# Side-chain substitutions in a minibinder for an archaeal 2'-5' RNA ligase family protein

The target is a 2'-5' RNA ligase family protein from Candidatus Bathyarchaeota archaeon.

Target sequence: MPADMSGRIFHVQEILKTVDPRHVYHVPAYFHVTLKLVGWLDDQLKENLPVVLHLIERELQLFKAPMVIFHGVSYFPDVVYLKLHDPKGTIRSMNEVLVGKLGGLIRNFAFEGDSFMPHVTIATFKTKDVDPLLRMVGTMADTGLGSTVLSEVRIVEFRAHLAYGSPKEQIESLRPVQVIHLSEE

Starting binder sequence: MRNPTAAELAEEARKLIEKSDDPELFDFILERIEAGESEAFKQMNAARLLFRLGELAGNRPIDVPP

Folding the sequences together gives this model.
Amino acid sequence: MPADMSGRIFHVQEILKTVDPRHVYHVPAYFHVTLKLVGWLDDQLKENLPVVLHLIERELQLFKAPMVIFHGVSYFPDVVYLKLHDPKGTIRSMNEVLVGKLGGLIRNFAFEGDSFMPHVTIATFKTKDVDPLLRMVGTMADTGLGSTVLSEVRIVEFRAHLAYGSPKEQIESLRPVQVIHLSEE
Amino acid sequence: MRNPTAAELAEEARKLIEKSDDPELFDFILERIEAGESEAFKQMNAARLLFRLGELAGNRPIDVPP
Repeated sequence: MPADMSGRIFHVQEILKTVDPRHVYHVPAYFHVTLKLVGWLDDQLKENLPVVLHLIERELQLFKAPMVIFHGVSYFPDVVYLKLHDPKGTIRSMNEVLVGKLGGLIRNFAFEGDSFMPHVTIATFKTKDVDPLLRMVGTMADTGLGSTVLSEVRIVEFRAHLAYGSPKEQIESLRPVQVIHLSEE
Repeated sequence: MRNPTAAELAEEARKLIEKSDDPELFDFILERIEAGESEAFKQMNAARLLFRLGELAGNRPIDVPP
């Protein structure tokens, strides 16, 4: 995430912290957009992993680095997130390619097609007392944070037990298996 | 093969909540997911929760973020 974008996100997080500092407010190195949940590293995926990694790299490196727009702060049942707008459809096309190419190789998850909604998680709830925070989030439903270019894709092992701790733990929670650099337009 | 329903994903997530580090919080989150009106959003959020809970139960989730 570029530094000026991270600064704008930090400003939003500081506002939310004034309402309830008990939640996890993620550090800039944690910010990401999920393209595809691949699955759990069971015996099938372990056997297929070299093919899966090669296929992901081969297909995704054909894309140019997408420009995306962050506009609107919203929430899911478990998190506060930034809405991502994908004006050229590149993020959606990346997801669709992976869904089509990986669907026969992984069995535990095949559900992102109709429900694919790219976003950036900025806070994760740690208490059940969420309503005051969500009322504040509602006042930012139309907040614009501008655009950026996403120039790399990572394949990671997500280590959830680290994702909600210290800044160092949050960085370590996204353990890279592979990094793919996208060409610019 | 069809995608699992939100109810199917929630049931699998519920099995893992007792192994988690905060079962009361995850029960609360799951209740909020199940209260949603859109099947598509319930599926997505239940899948996201299940992915997180799976790691806490000893699975190793693989993800593709940019």

All complexes described here are computed models, and all binding outcomes are predictions rather than measurements.

## 1. N45T

The first template is the starting binder, whose N45, in helix 3, rests against target F76 and P77. N45T is predicted to be unfavorable for binding. Threonine touches the same residues, while the binder's N-terminus moves from target F111 toward R107 and N108. The local contacts do not explain the loss, though a hydroxyl may be a poor match for these nonpolar rings.

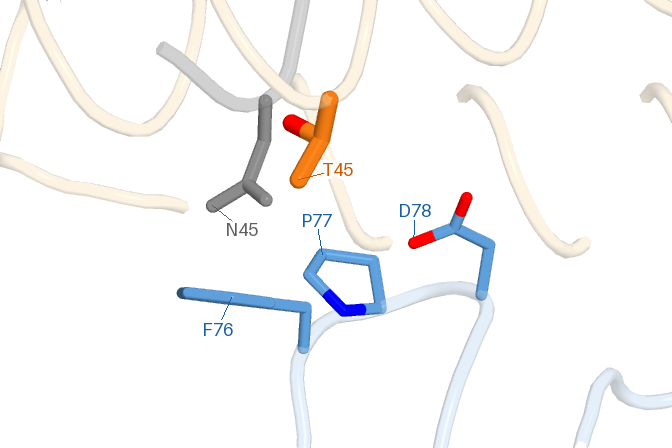
N45T with target F76, P77 and D78; in the close-ups, the old side chain is gray, the new one orange and the target's residues blue. The close-ups each come from a single predicted structure, whose polar contacts are dashed; some don't hold up in repeat predictions, and the text doesn't count them.

## 2. F28E

Binder F28, in helix 2, lies against target K128 and V130. With F28E, predicted binding goes down sharply. Glutamate still touches K128, but forms no salt bridge and loses V130. The site probably favors a broad hydrophobic face over a charge that is costly to shield from water.

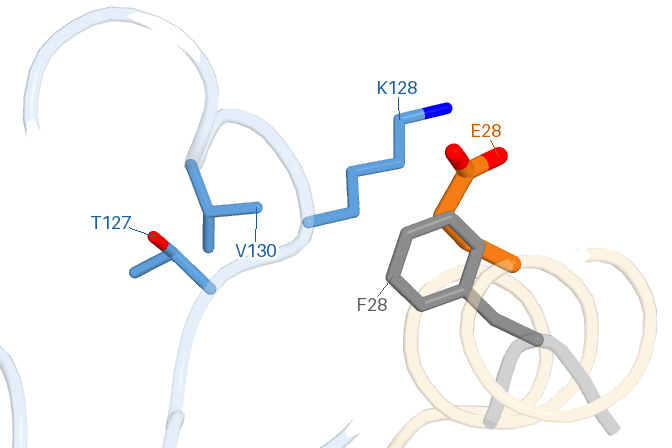
F28E with target T127, K128 and V130.

## 3. I29V

Binder I29, also in helix 2, touches target D78. Mutant I29V is predicted to preserve affinity. Valine keeps that contact and also meets target P77, suggesting that isoleucine's extra carbon contributes little. The template is unchanged.

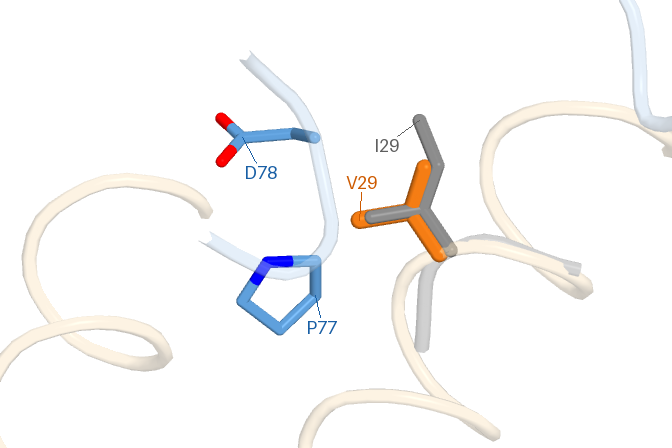
I29V with target P77 and D78.

## 4. R48I

From helix 3, binder R48 leans on target F76 and forms a salt bridge with D78. Carrying R48I, the modeled complex appears far less stable than the template's. Isoleucine makes no lasting contact with the target. Arginine likely suits this site because its long chain can lie along an aromatic ring while delivering a positive charge to the aspartate.

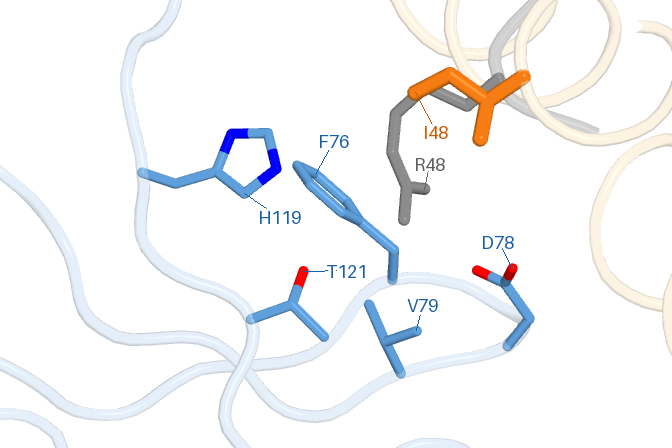
R48I with target F76, D78, V79, H119 and T121.

## 5. N59K

Binder N59, in the loop after helix 3, contacts target W40. N59K is predicted to favor binding and becomes the template. Lysine keeps the contact, and binder F51 now reaches W40 too, although binder N3 and P4 leave target F111. Lysine's methylene chain and positive charge may complement the indole ring better than a short amide does.

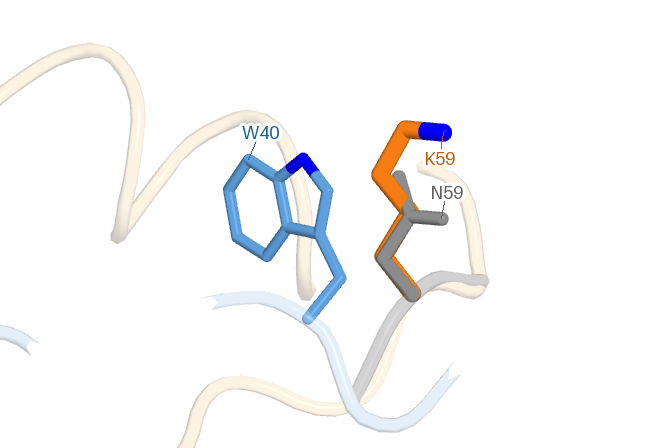
N59K with target W40.

## 6. N45V

In the new template, binder N45 still sits against target F76 and P77. With N45V, predicted binding goes up, and the substitution is carried forward alongside N59K. Valine retains both partners, and nearby binder F41 gains contact with P77. Valine has nearly the shape of threonine, with a methyl in place of the hydroxyl. Although the two are tested on different templates, their opposite outcomes suggest that this patch prefers a wholly nonpolar side chain.

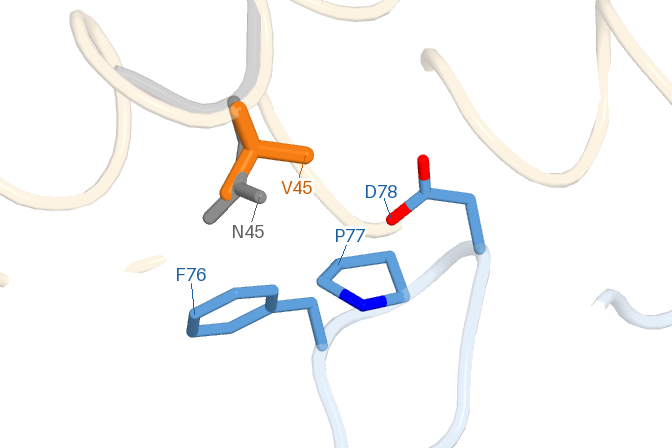
N45V with target F76, P77 and D78.

## 7. E12Y

Binder E12, in helix 1, forms a salt bridge with target R107. Mutant E12Y is predicted to lower affinity greatly. Tyrosine finds no stable partner, the binder shifts on the target, and binder N3 loses its hydrogen bonds to target N108 and E112. The charge pair probably helps anchor the binder's N-terminal region, a role the neutral ring does not fill.

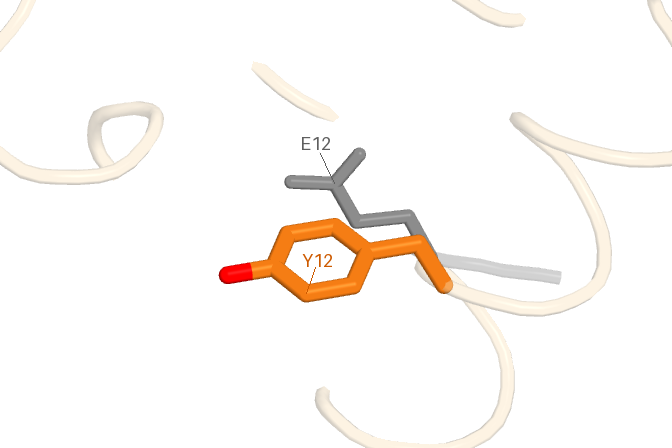
E12Y, with the old binder laid onto the new pose and no target residue close enough to be drawn.

## 8. L9K

Binder L9, in helix 1, only grazes target F109 and A110. Carrying L9K, the modeled complex appears much less stable than the template's. The mutant cannot be placed on the target with confidence, so its contacts offer no explanation. Leucine may support the binder's own fold, or a charge may be poorly tolerated beside this nonpolar patch.

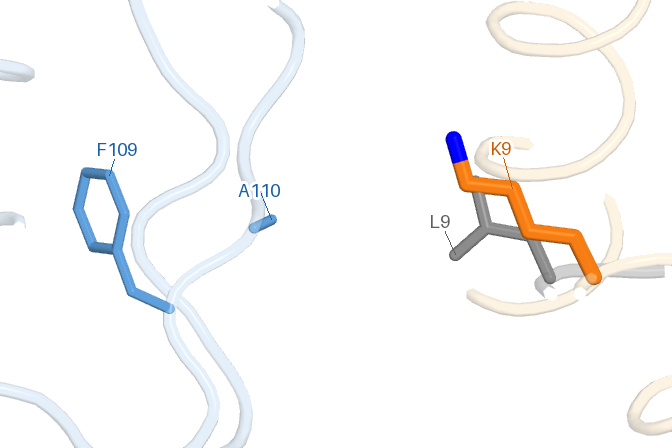
L9K with target F109 and A110.

## 9. R60H

Binder R60, in the loop before the C-terminal strand, touches target L41 and shares a backbone hydrogen bond with it. It also forms a salt bridge with target E157, despite the nearby positive charges of K46 and R175. R60H is predicted to be unfavorable for binding. Histidine keeps the backbone bond, but no longer packs against L41 and offers E157 a hydrogen bond in place of the ion pair. Arginine's reach and charge apparently outweigh any repulsion.

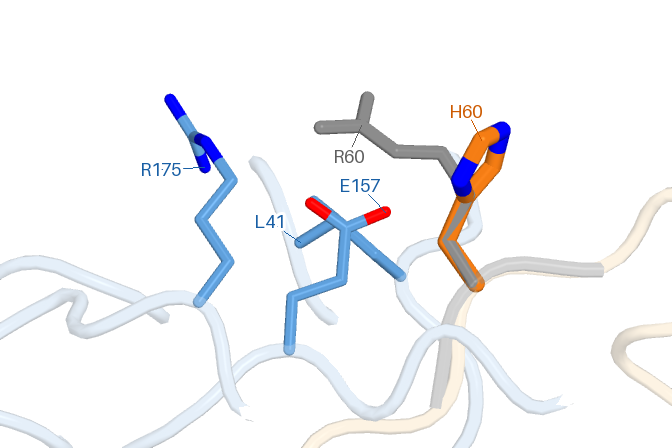
R60H with target L41, E157 and R175.

## 10. I62L

In the binder's strand, I62 makes backbone hydrogen bonds with target V38 and G39 and nestles among V38, L41, L45, V156 and E157. With I62L, predicted binding drops steeply. Leucine preserves the backbone bonds and several contacts, but exchanges target V156 and E157 for I155. Since the two residues are isomers, shape is the likely cause: branching at the beta carbon favors an extended strand and may fit this pocket more closely.

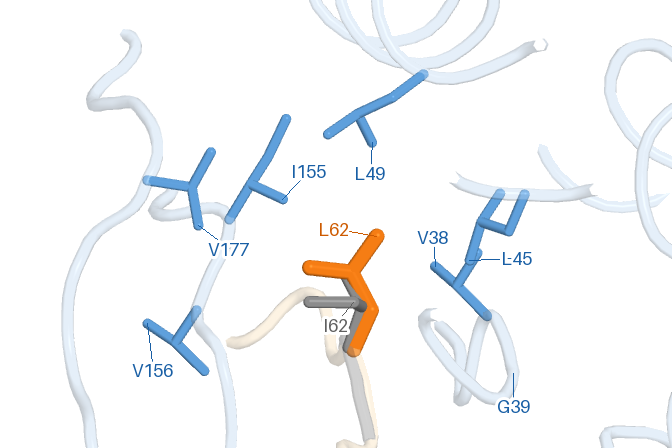
I62L with target V38, G39, L45, L49, I155, V156 and V177.

## 11. P66A

P66, the binder's last residue, touches target V33, L35, L150 and V153. Mutant P66A is predicted to enhance affinity and becomes the template, retaining N59K and N45V. Alanine keeps only the packing against L35, but adds a backbone hydrogen bond with V33. Proline has no amide hydrogen to donate, so its replacement probably extends the strand pairing, which seems worth more than the lost packing.

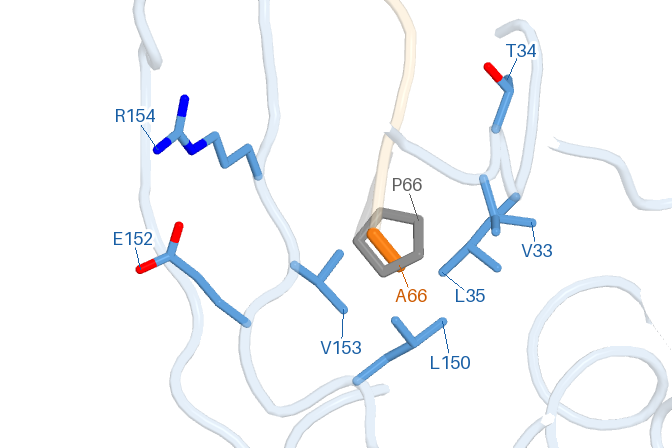
P66A with target V33, T34, L35, L150, E152, V153 and R154.

## 12. R48I

This substitution is now made on a template in which binder R48 touches target F76 and F111 and retains its salt bridge with D78. Carrying R48I, the modeled complex appears less stable than the template's. Isoleucine holds on to F111 but loses F76 and D78. The remaining contact may explain why the penalty is milder than in mutant 4, but both results point to a need for arginine's length and charge.

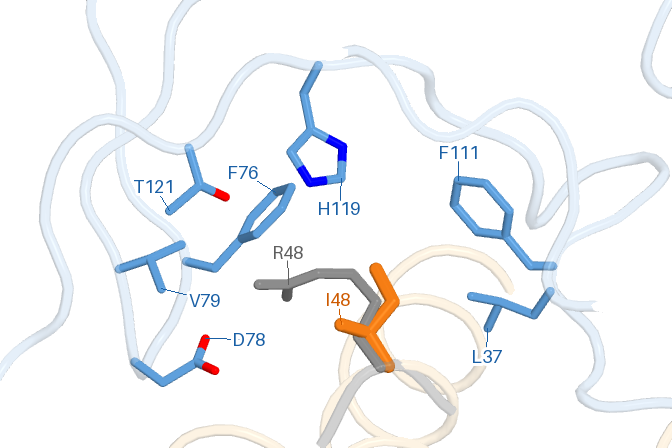
R48I with target L37, F76, D78, V79, F111, H119 and T121.

## 13. L50K

Binder L50, in helix 3, lies against target W40 and F109. L50K is predicted to be strongly unfavorable for binding. Lysine merely brushes W40 and loses F109, while binder R2 and N3 lose their hydrogen bonds to target N108. Unlike the loop site at position 59, this position probably needs a compact hydrophobic group that meets both aromatic rings.

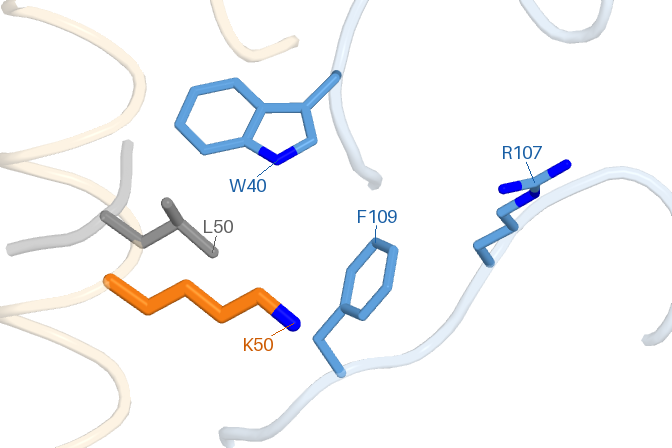
L50K with target W40, R107 and F109.

## 14. R32K

Binder R32, in helix 2, touches target P77 and donates a hydrogen bond to its backbone. With R32K, predicted binding stays about the same, and the template is kept. Lysine maintains the contact without the hydrogen bond. That bond may contribute little overall, perhaps because water competes for the same groups.

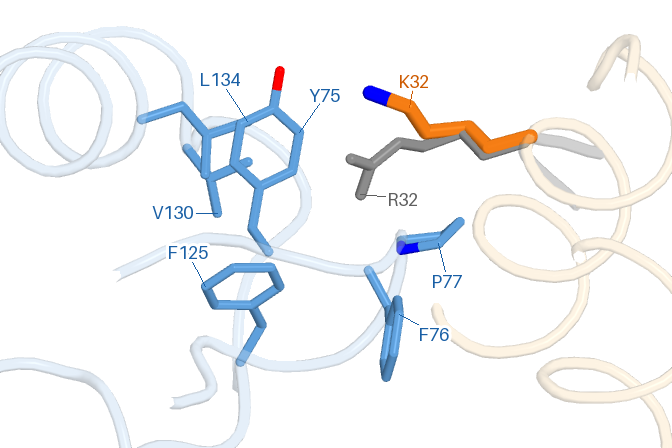
R32K with target Y75, F76, P77, F125, V130 and L134.

## 15. P61Y

At the start of the binder's strand, P61 touches target W40 and F158 and shares a backbone hydrogen bond with F158. Mutant P61Y is predicted to lower affinity. Tyrosine keeps the W40 contact and the backbone bond, but no longer packs against F158. Proline's small, rigid ring likely fits these aromatics better and may also steady the entry into the strand.

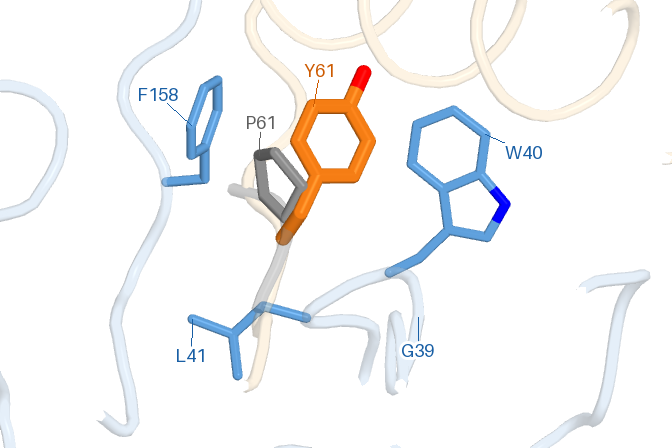
P61Y with target G39, W40, L41 and F158.

## 16. E24Q

Binder E24, in helix 2, lies against target K128 and forms a salt bridge with it. Carrying E24Q, the modeled complex appears about as stable as the template's, and the substitution is not adopted. Glutamine has only a faint contact with K128. This ion pair is probably exposed to water and worth little, in contrast to those at binder positions 12, 48 and 60.

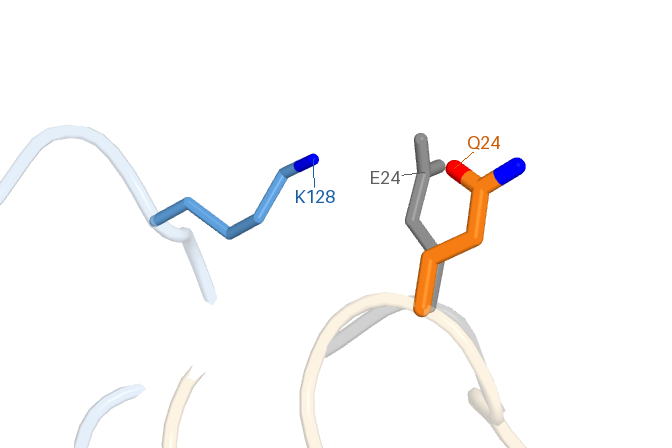
E24Q with target K128.

## The resulting design and the target's preferences

The best design is mutant 11, which carries N45V+N59K+P66A. It is predicted to bind far better than the starting binder, and its interface is modeled with confidence.

Final binder sequence: MRNPTAAELAEEARKLIEKSDDPELFDFILERIEAGESEAFKQMVAARLLFRLGELAGKRPIDVPA

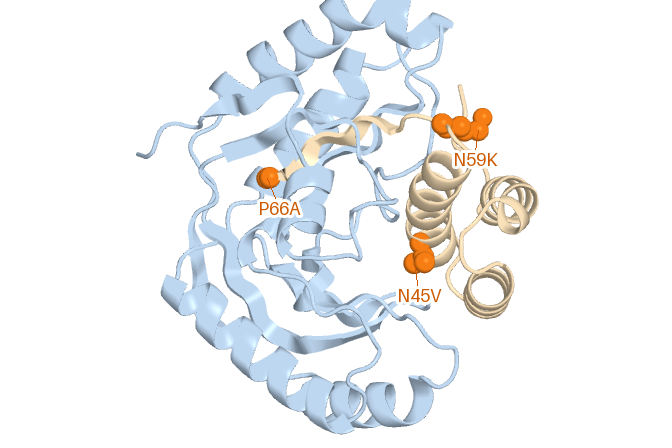
The whole final complex, with the target pale blue, the binder pale orange and the side chains that differ from the start shown as orange spheres.

The predictions favor a C-terminal binder strand that hydrogen-bonds to target backbone on both sides, along V33 to G39 and R154 to F158. This strand fares best with proline at 61, beta-branched isoleucine at 62 and a residue with a free amide hydrogen, such as alanine, at 66.

On the binder's helices, the models favor nonpolar side chains: valine at 45 against target F76 and P77, leucine at 50 against W40 and F109, phenylalanine at 28 beside K128, and leucine at 9. Binder F41, M44, F51 and E55 also make extensive contacts, although their contributions are untested.

Charge is favored at particular sites. Binder E12 pairs with target R107, R48 with D78 and R60 with E157, while lysine at 59 suits W40. Binder positions 24, 29 and 32 tolerate the conservative substitutions tried.

The predictions argue against lysine at 9 or 50, glutamate at 28, a polar side chain at 45, and loss of the salt bridges at 12, 48 or 60. They also disfavor changing the shape of the strand's side chains at 61 and 62, where even an isomer can fit much less well.